Designing a minibinder against a Chloroflexota transposase-related protein

The target is the transposase putative helix-turn-helix domain-containing protein from Chloroflexota.

Target sequence, possibly one domain of the protein: MIRGYRGELDLNNAQKTRCRKHAGAARWAFNYGLRRKQEAYKAGQKTPTAIDLHREINALKPSEPWMREVSKCAFQEGLRDLDAAFKHFFRKCRLKKAGTWKGKCGYPRFKSRKKAIGGARFTGSIRVSPDAIQLPRLGLLRLKEHGYFPLNSKISSATIHEQAGRWFVSICVHEEAKDPSQPEVTSLALTLA

Starting binder sequence: MDEFSFKNEEDRELFDRKFREFFEIYNEFLEEERKGPNSPKYDEVFAKLQRFFFGIYDRFRKR

Co-folded model of the target and the binder:
Amino acid sequence: MIRGYRGELDLNNAQKTRCRKHAGAARWAFNYGLRRKQEAYKAGQKTPTAIDLHREINALKPSEPWMREVSKCAFQEGLRDLDAAFKHFFRKCRLKKAGTWKGKCGYPRFKSRKKAIGGARFTGSIRVSPDAIQLPRLGLLRLKEHGYFPLNSKISSATIHEQAGRWFVSICVHEEAKDPSQPEVTSLALTLA
Amino acid sequence: MDEFSFKNEEDRELFDRKFREFFEIYNEFLEEERKGPNSPKYDEVFAKLQRFFFGIYDRFRKR
């Protein structure tokens, strides 16, 4: 069973800078992929896959010092977010044609730092303690709430994100299945530990 | 859809035909997705779907 937990980070200025660099790298990768797919279409070429695009980005890293300052997860997950955005858009188009969706379909658009700083997702080397989370290339990040995150569960991903000057981390964990009819219980039980 | 505009009825009818073709490719993609993420054709069909949609977008987008 997959469950989500979200906590606010207590960061110093250097850590905020590293988080912003990771969010910027993820945003850059998303925009790079979208531009490259559009360019390939206009050139009459095959549309590059996320794997193709990640190879292109890796080839750039030797000549781009800023790319080496962040975890590779920022680029990988930024490209995965682009593919997810296309999948969601296509699904919404189907629903709208069928009359079961009234909103926008959400065509993927270039991201801007002015609109949102954003975030970055990590898929490996994640460690959690009662008062902190450790992430690749970010090190040990303190949590404002202690004891909320589960400690003995497998963590499949962690996502940092910024909102109104505050930084948060959301983790996805694998927990042993409970009664399948039971709704997710996230916050209150863990805060009492 | 809100992303698109049409010069006339003939143009809108072309859009509808292109979108029906798009949905046939989308059905092919869903078939590959049902086989799991390691389906050998998953990436190929997803890329085909994206390319077809770029053609629709390029021709019919608002501007």

All structures and binding effects described here are computed predictions, not experimental measurements.

What happens when the starting binder takes D to L at position 43 and R to N at position 51? Predicted affinity increases, and this becomes the working design. Both sites lie in the binder's second helix. L43 keeps the aspartate's contact with target T49 and adds I51, a natural partner for a hydrophobic side chain. N51 hydrogen-bonds to target T47, which the arginine only grazes. Either substitution could supply the gain.

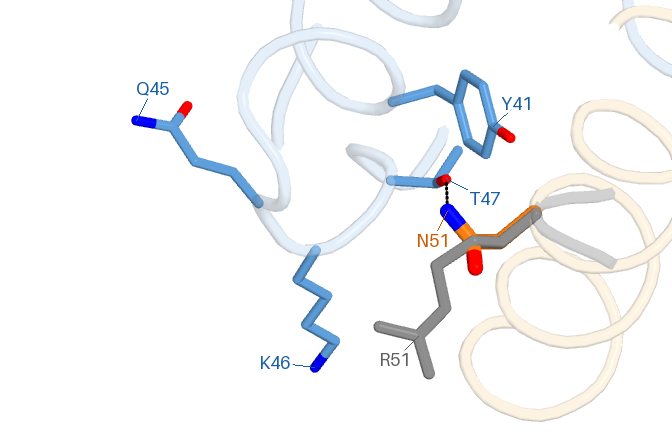
R to N at position 51 near target Y41, Q45, K46 and T47, with the old side chain gray, the new one orange and target residues blue. Only one of the repeated predictions is pictured each time, with dashes for its possible hydrogen bonds; the text counts only contacts that most of the models share.

How does the working design respond to F to P at position 23 and D to E at position 58? It is predicted to bind more tightly, so both are carried forward. In the first helix, F23 touches target C93, R94 and K97. Proline keeps only K97, while binder F22 moves from target F90 to C93 and R94. E58 has less contact with target Y41 than the aspartate does. These contacts do not readily explain the improvement.

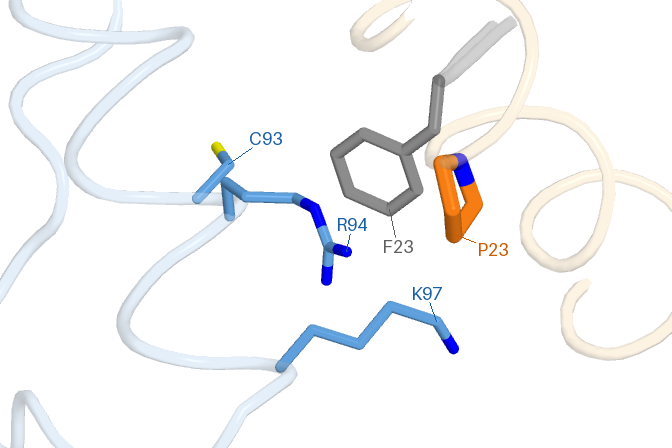
F to P at position 23, beside target C93, R94 and K97.

What comes of E to P at position 3 with A to L at position 47? Predicted affinity decreases sharply, and neither is kept. Proline removes a salt bridge from the binder's opening loop to target R109. L47 still meets target T47, but the binder shifts. The lost charge pair or the added bulk could be responsible.

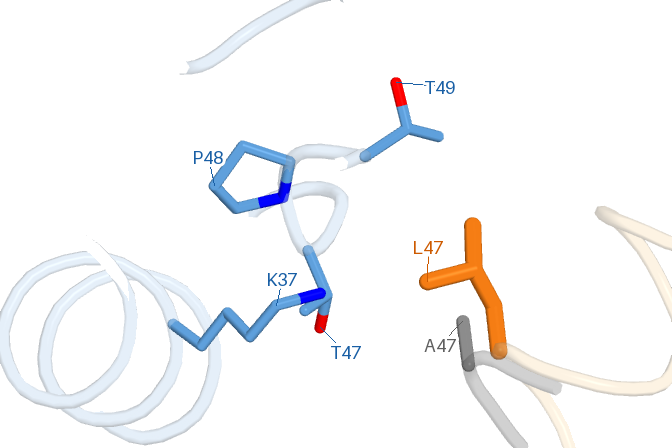
A to L at position 47, with target K37, T47, P48 and T49.

Would F to N at position 53 and R to E at position 61 help? Together they are predicted to weaken binding greatly, and the working design stays. E61 turns a like-charge encounter with target R109 into a salt bridge. However, F53 lies against target F89, F90 and C93, and the small, polar asparagine reaches only F89. Lost hydrophobic contact probably outweighs the better charge match.

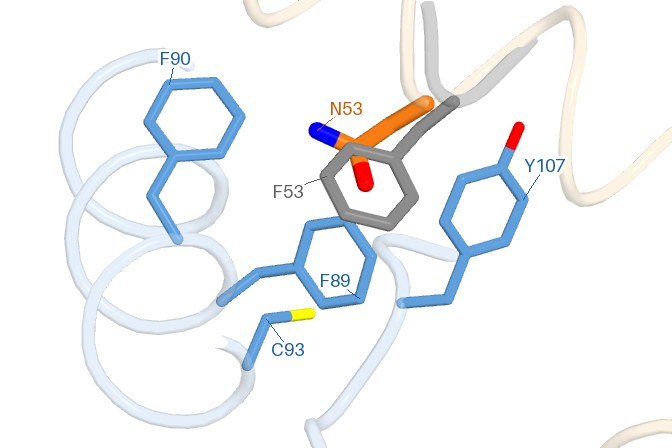
F to N at position 53, with target F89, F90, C93 and Y107.

What if a trial combines E to Y at position 3, F to Q at position 22, Y to W at position 26 and Q to Y at position 50? The set is predicted to be very damaging and is dropped. The binder cannot be placed reliably, so its new contacts are unknown. Possible costs include F22's contact with target C93 and R94, and Q50's hydrogen bond to target K37.

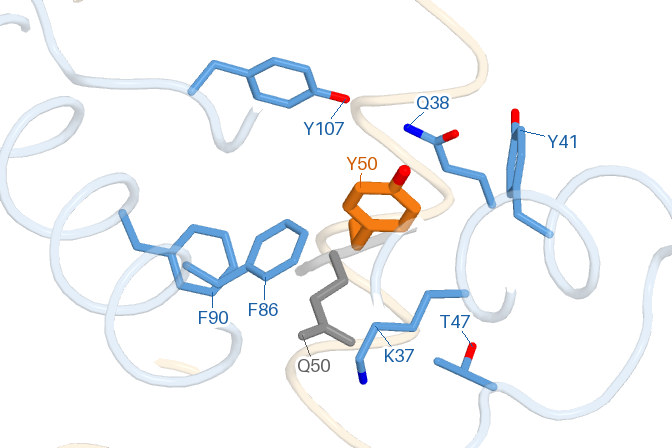
Q to Y at position 50, overlaid on the earlier pose near target K37, Y41, F86 and F90.

How about F to K at position 22, N to D at position 27, L to F at position 43 and R to E at position 61? This variant is predicted to bind far more weakly and is set aside. No dependable arrangement emerges. Lysine puts a positive charge where F22 meets target R94, which may be repulsive, although the other substitutions could contribute.

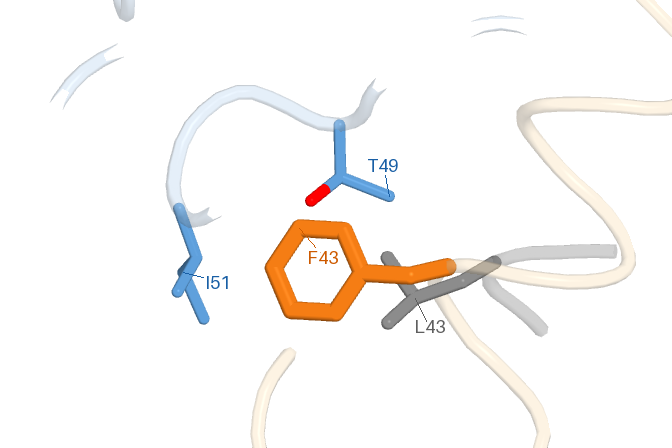
L to F at position 43, beside target T49 and I51.

What follows from Q to L at position 50, F to D at position 54, I to F at position 56 and Y to L at position 57? Predicted affinity decreases steeply, and none is retained. The variant's placement is uncertain. In the working design, F54 nestles among target L34, K37, Q38, Y41 and F86, a site that a short, charged aspartate would probably fill poorly.

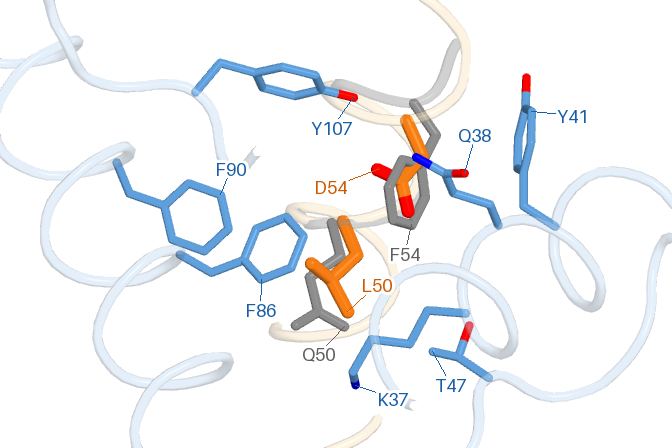
F to D at position 54 and Q to L at position 50, overlaid on the earlier pose near target K37, Q38, Y41 and F86.

And Q to L at position 50 with F to E at position 54? The pair is predicted to weaken binding severely and is discarded. L50 adds contact with target F90 but cannot make glutamine's hydrogen bond to K37. E54 keeps target Y41 and hydrogen-bonds to Y107, yet loses the ring's other partners as the binder shifts. The new polar bond seems a poor exchange.

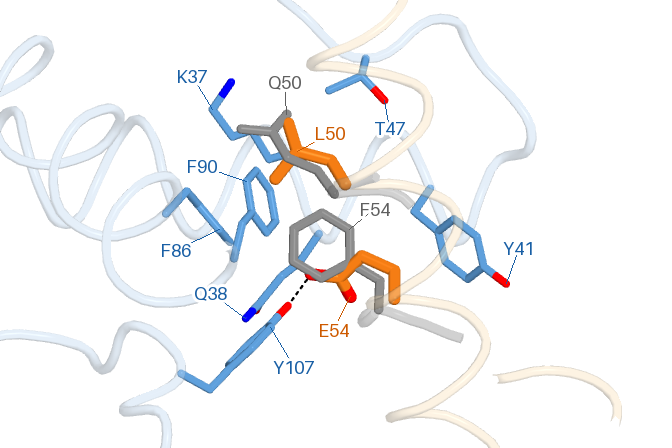
F to E at position 54 and Q to L at position 50, with target K37, Y41, F86 and Y107.

Does P to A at position 23 with F to W at position 46 make a difference? Predicted affinity is about the same, so the working design stands. W46 preserves the contacts with target D83, F86, K87 and F90 and adds a hydrogen bond to D83, while A23 lets go of target K97. Position 46 appears to have room for a larger ring, though gains and losses may cancel.

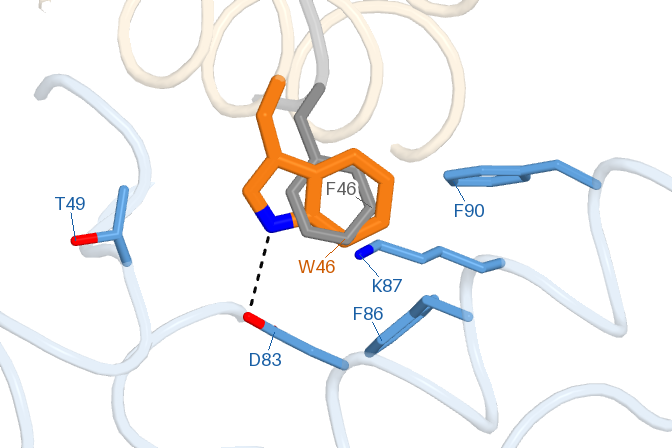
F to W at position 46, among target D83, F86, K87 and F90.

What is the effect of E to Y at position 33, F to H at position 46, F to Y at position 53 and F to P at position 54? They are predicted to be highly damaging and are left behind. There is no trustworthy structure to inspect. Three hydrophobic rings facing the target change together, and proline may also distort the second helix.

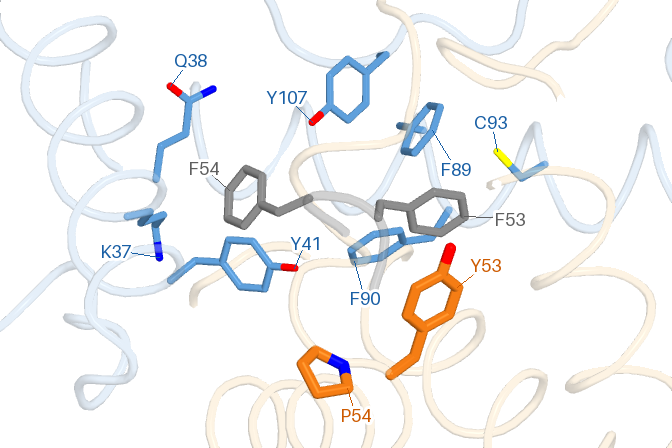
F to P at position 54 and F to Y at position 53, overlaid on the earlier pose near target Y41, F89, F90 and C93.

Where do F to M at position 19, R to K at position 20, P to E at position 40 and F to W at position 53 lead? They are predicted to strengthen binding, and all enter the working design. W53 spreads a larger ring over the same target residues, F89, F90 and C93. M19 loosens a contact with target K97, and positions 20 and 40 make no lasting contact before or after. Elsewhere, binder F22 regains target F90, and E58 hydrogen-bonds to target Y41. Tryptophan is a plausible contributor, but the trial does not isolate it.

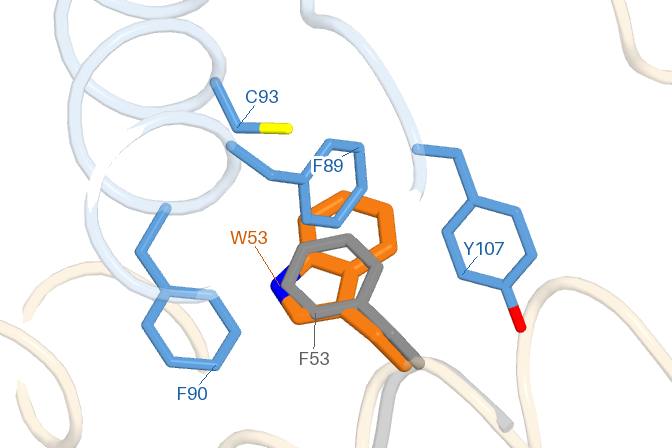
F to W at position 53, with target F89, F90, C93 and Y107.

How do E to R at position 33 and F to A at position 54 fare? Predicted affinity decreases greatly, and both are dropped. With no reliable placement, only the old contacts offer clues. Arginine reverses the charge that pairs with target K87, and alanine removes the ring resting against target Y41, F86 and their neighbors.

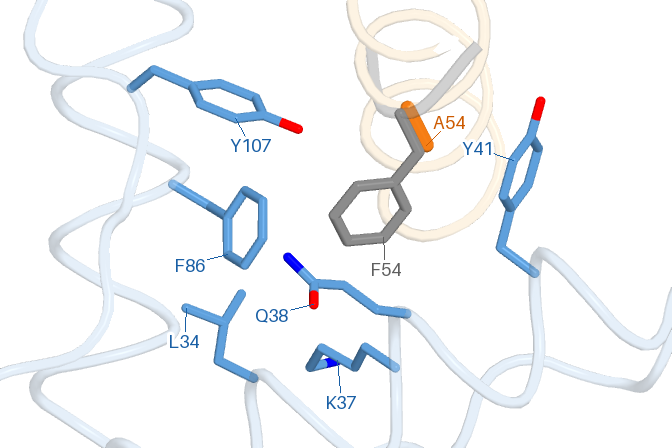
F to A at position 54, overlaid on the earlier pose near target L34, K37, Q38, Y41 and F86.

What about F to R at position 29 and G to S at position 55? They are predicted to be tolerated, with little net change, and are not adopted. R29 maintains the contact with target K87 despite their like charges, and S55 sits more fully against target Y41 than glycine does. These positions seem relatively permissive.

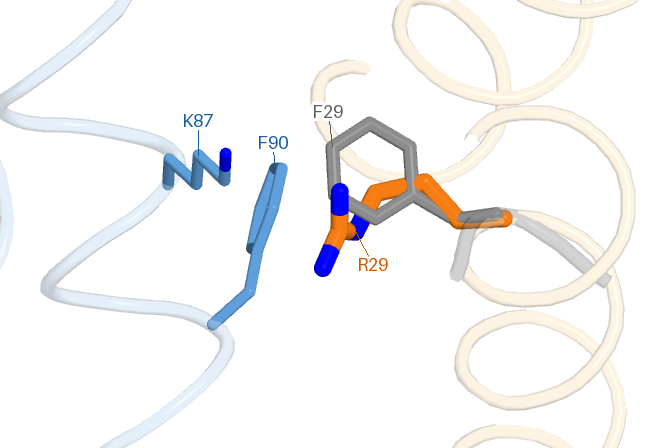
F to R at position 29, beside target K87 and F90.

What results from E to D at position 33, F to L at position 46, L to Y at position 49 and Y to W at position 57? The variant is predicted to bind much more weakly and is not kept. D33 preserves the salt bridge to target K87, and Y49 still touches target F90. But L46 loses target F86 and K87, and W57 loses target F89, suggesting that thinner coverage of the target's aromatic residues is costly.

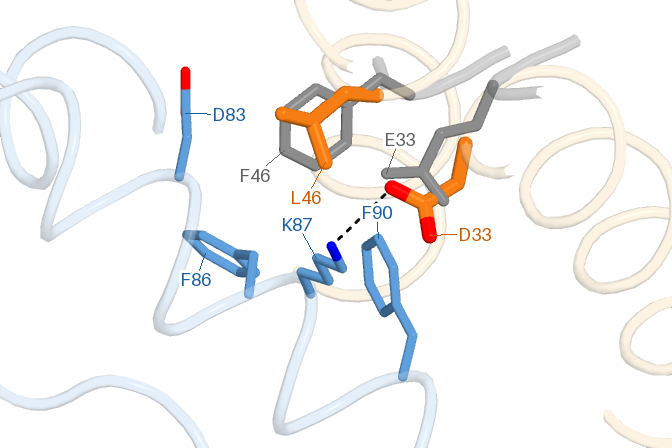
F to L at position 46 and E to D at position 33, with target D83, F86, K87 and F90.

Would the binder benefit from Y to N at position 26 and G to Q at position 55? The pair is predicted to be strongly damaging, leaving the working design unchanged. Y26 spans target F90, R91 and R94, whereas asparagine merely brushes R94, and binder F22 also loses contacts. Q55, like glycine, only skims target Y41, so position 26 is the likelier cause.

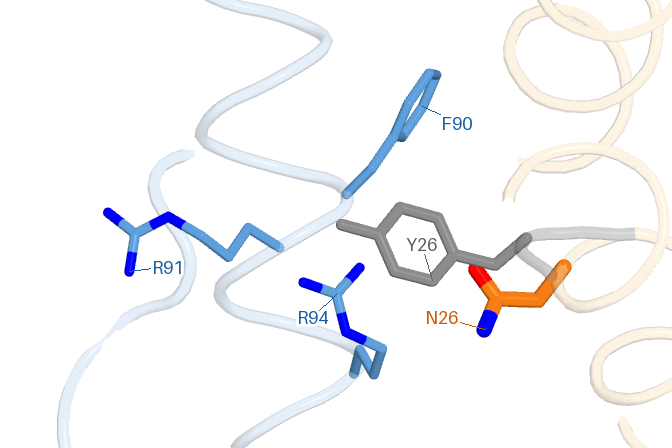
Y to N at position 26, with target F90, R91 and R94.

What happens with L to K at position 49, Q to T at position 50, G to N at position 55 and R to K at position 61? Predicted affinity decreases markedly, and the set is discarded. The binder settles differently: K49 pairs with target D131, T50 touches target L140 and K61 hydrogen-bonds to target N152. Placing a charge where L49 meets target F90 may help dislodge it from the original site.

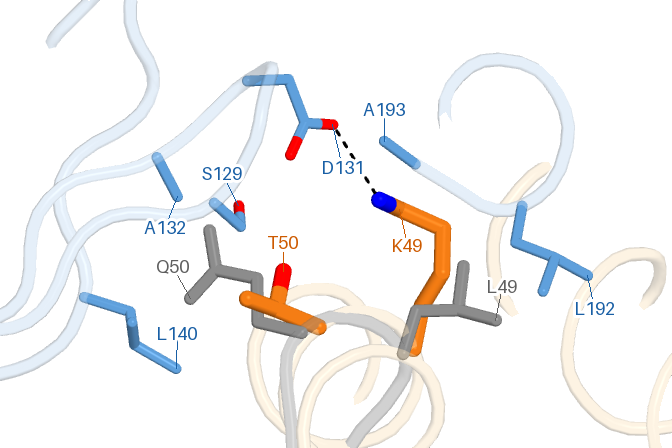
Q to T at position 50 and L to K at position 49, with the old binder overlaid on the new pose near target D131 and L140.

How does a trial of F to H at position 22, Y to E at position 42, N to H at position 51 and E to Y at position 58 turn out? It is predicted to weaken binding substantially, and nothing carries forward. E42 trades a hydrogen bond for a salt bridge with target K87, H51 keeps the bond to target T47, and Y58 lies along target Q38, Y41 and K42. Yet the binder shifts, and H22 loses target F90, C93 and R94, which may outweigh those additions.

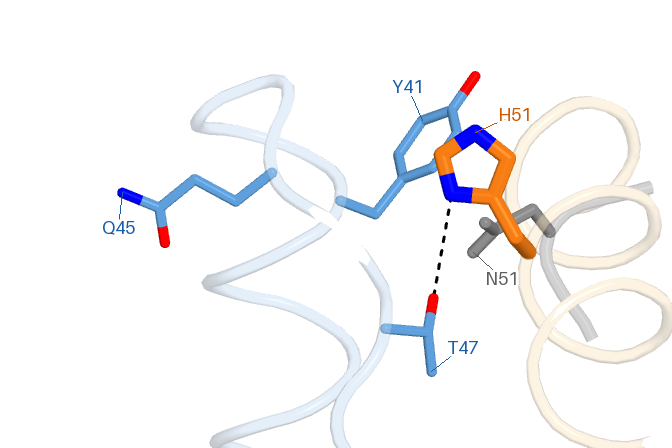
N to H at position 51, near target Y41, Q45 and T47.

What do Y to H at position 26 and F to V at position 46 bring? The variant is predicted to bind far more weakly and is set aside. H26 holds target F90 and R94 but loses R91. V46 gives up target D83, F86 and K87 and scarcely reaches F90. Both side chains are probably too small to cover the same surface.

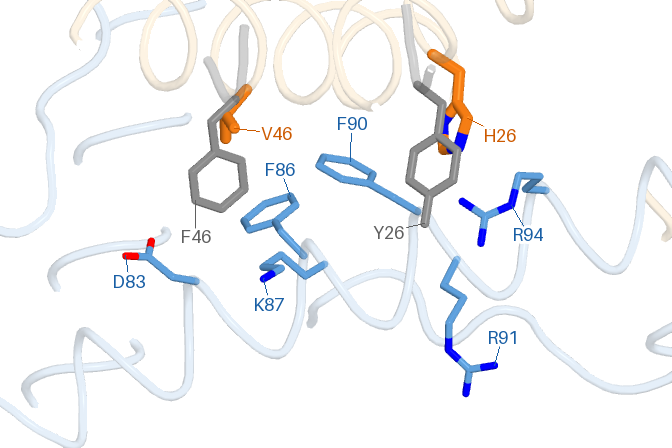
Y to H at position 26 and F to V at position 46, with target D83, F86, K87, F90, R91 and R94.

The best design overall carries M19, K20, P23, E40, L43, N51, W53 and E58. It is predicted to bind far more tightly than the starting binder, with a confidently modelled interface.

Final binder sequence: MDEFSFKNEEDRELFDRKMKEFPEIYNEFLEEERKGPNSEKYLEVFAKLQNFWFGIYERFRKR

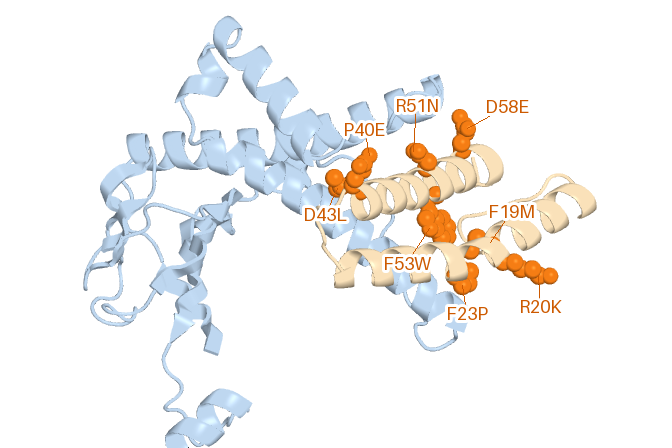
The whole final complex, with the target pale blue, the binder pale orange and side chains that differ from the start as orange spheres.

The predictions favor a binder that covers the target's helical F86, F89 and F90 patch and nearby Y41 with large rings: F22 and Y26 from the first helix, and F or W at position 46, W53, F54 and Y57 from the second. Hydrophobic L49 and L43 extend the coverage at target F90 and T49. Around this core, the favored design has hydrogen bonds from Q50 to target K37, N51 to target T47 and E58 to target Y41, while Y42 and acidic E33 engage target K87.

Because substitutions always come in groups here, each position's role is an inference. Still, the predictions argue against small or strongly polar replacements at positions 22, 26, 46, 53 and 54, a charge at position 49, or giving up Q50. New salt bridges at the edge do not appear to make up for lost aromatic contact in the center.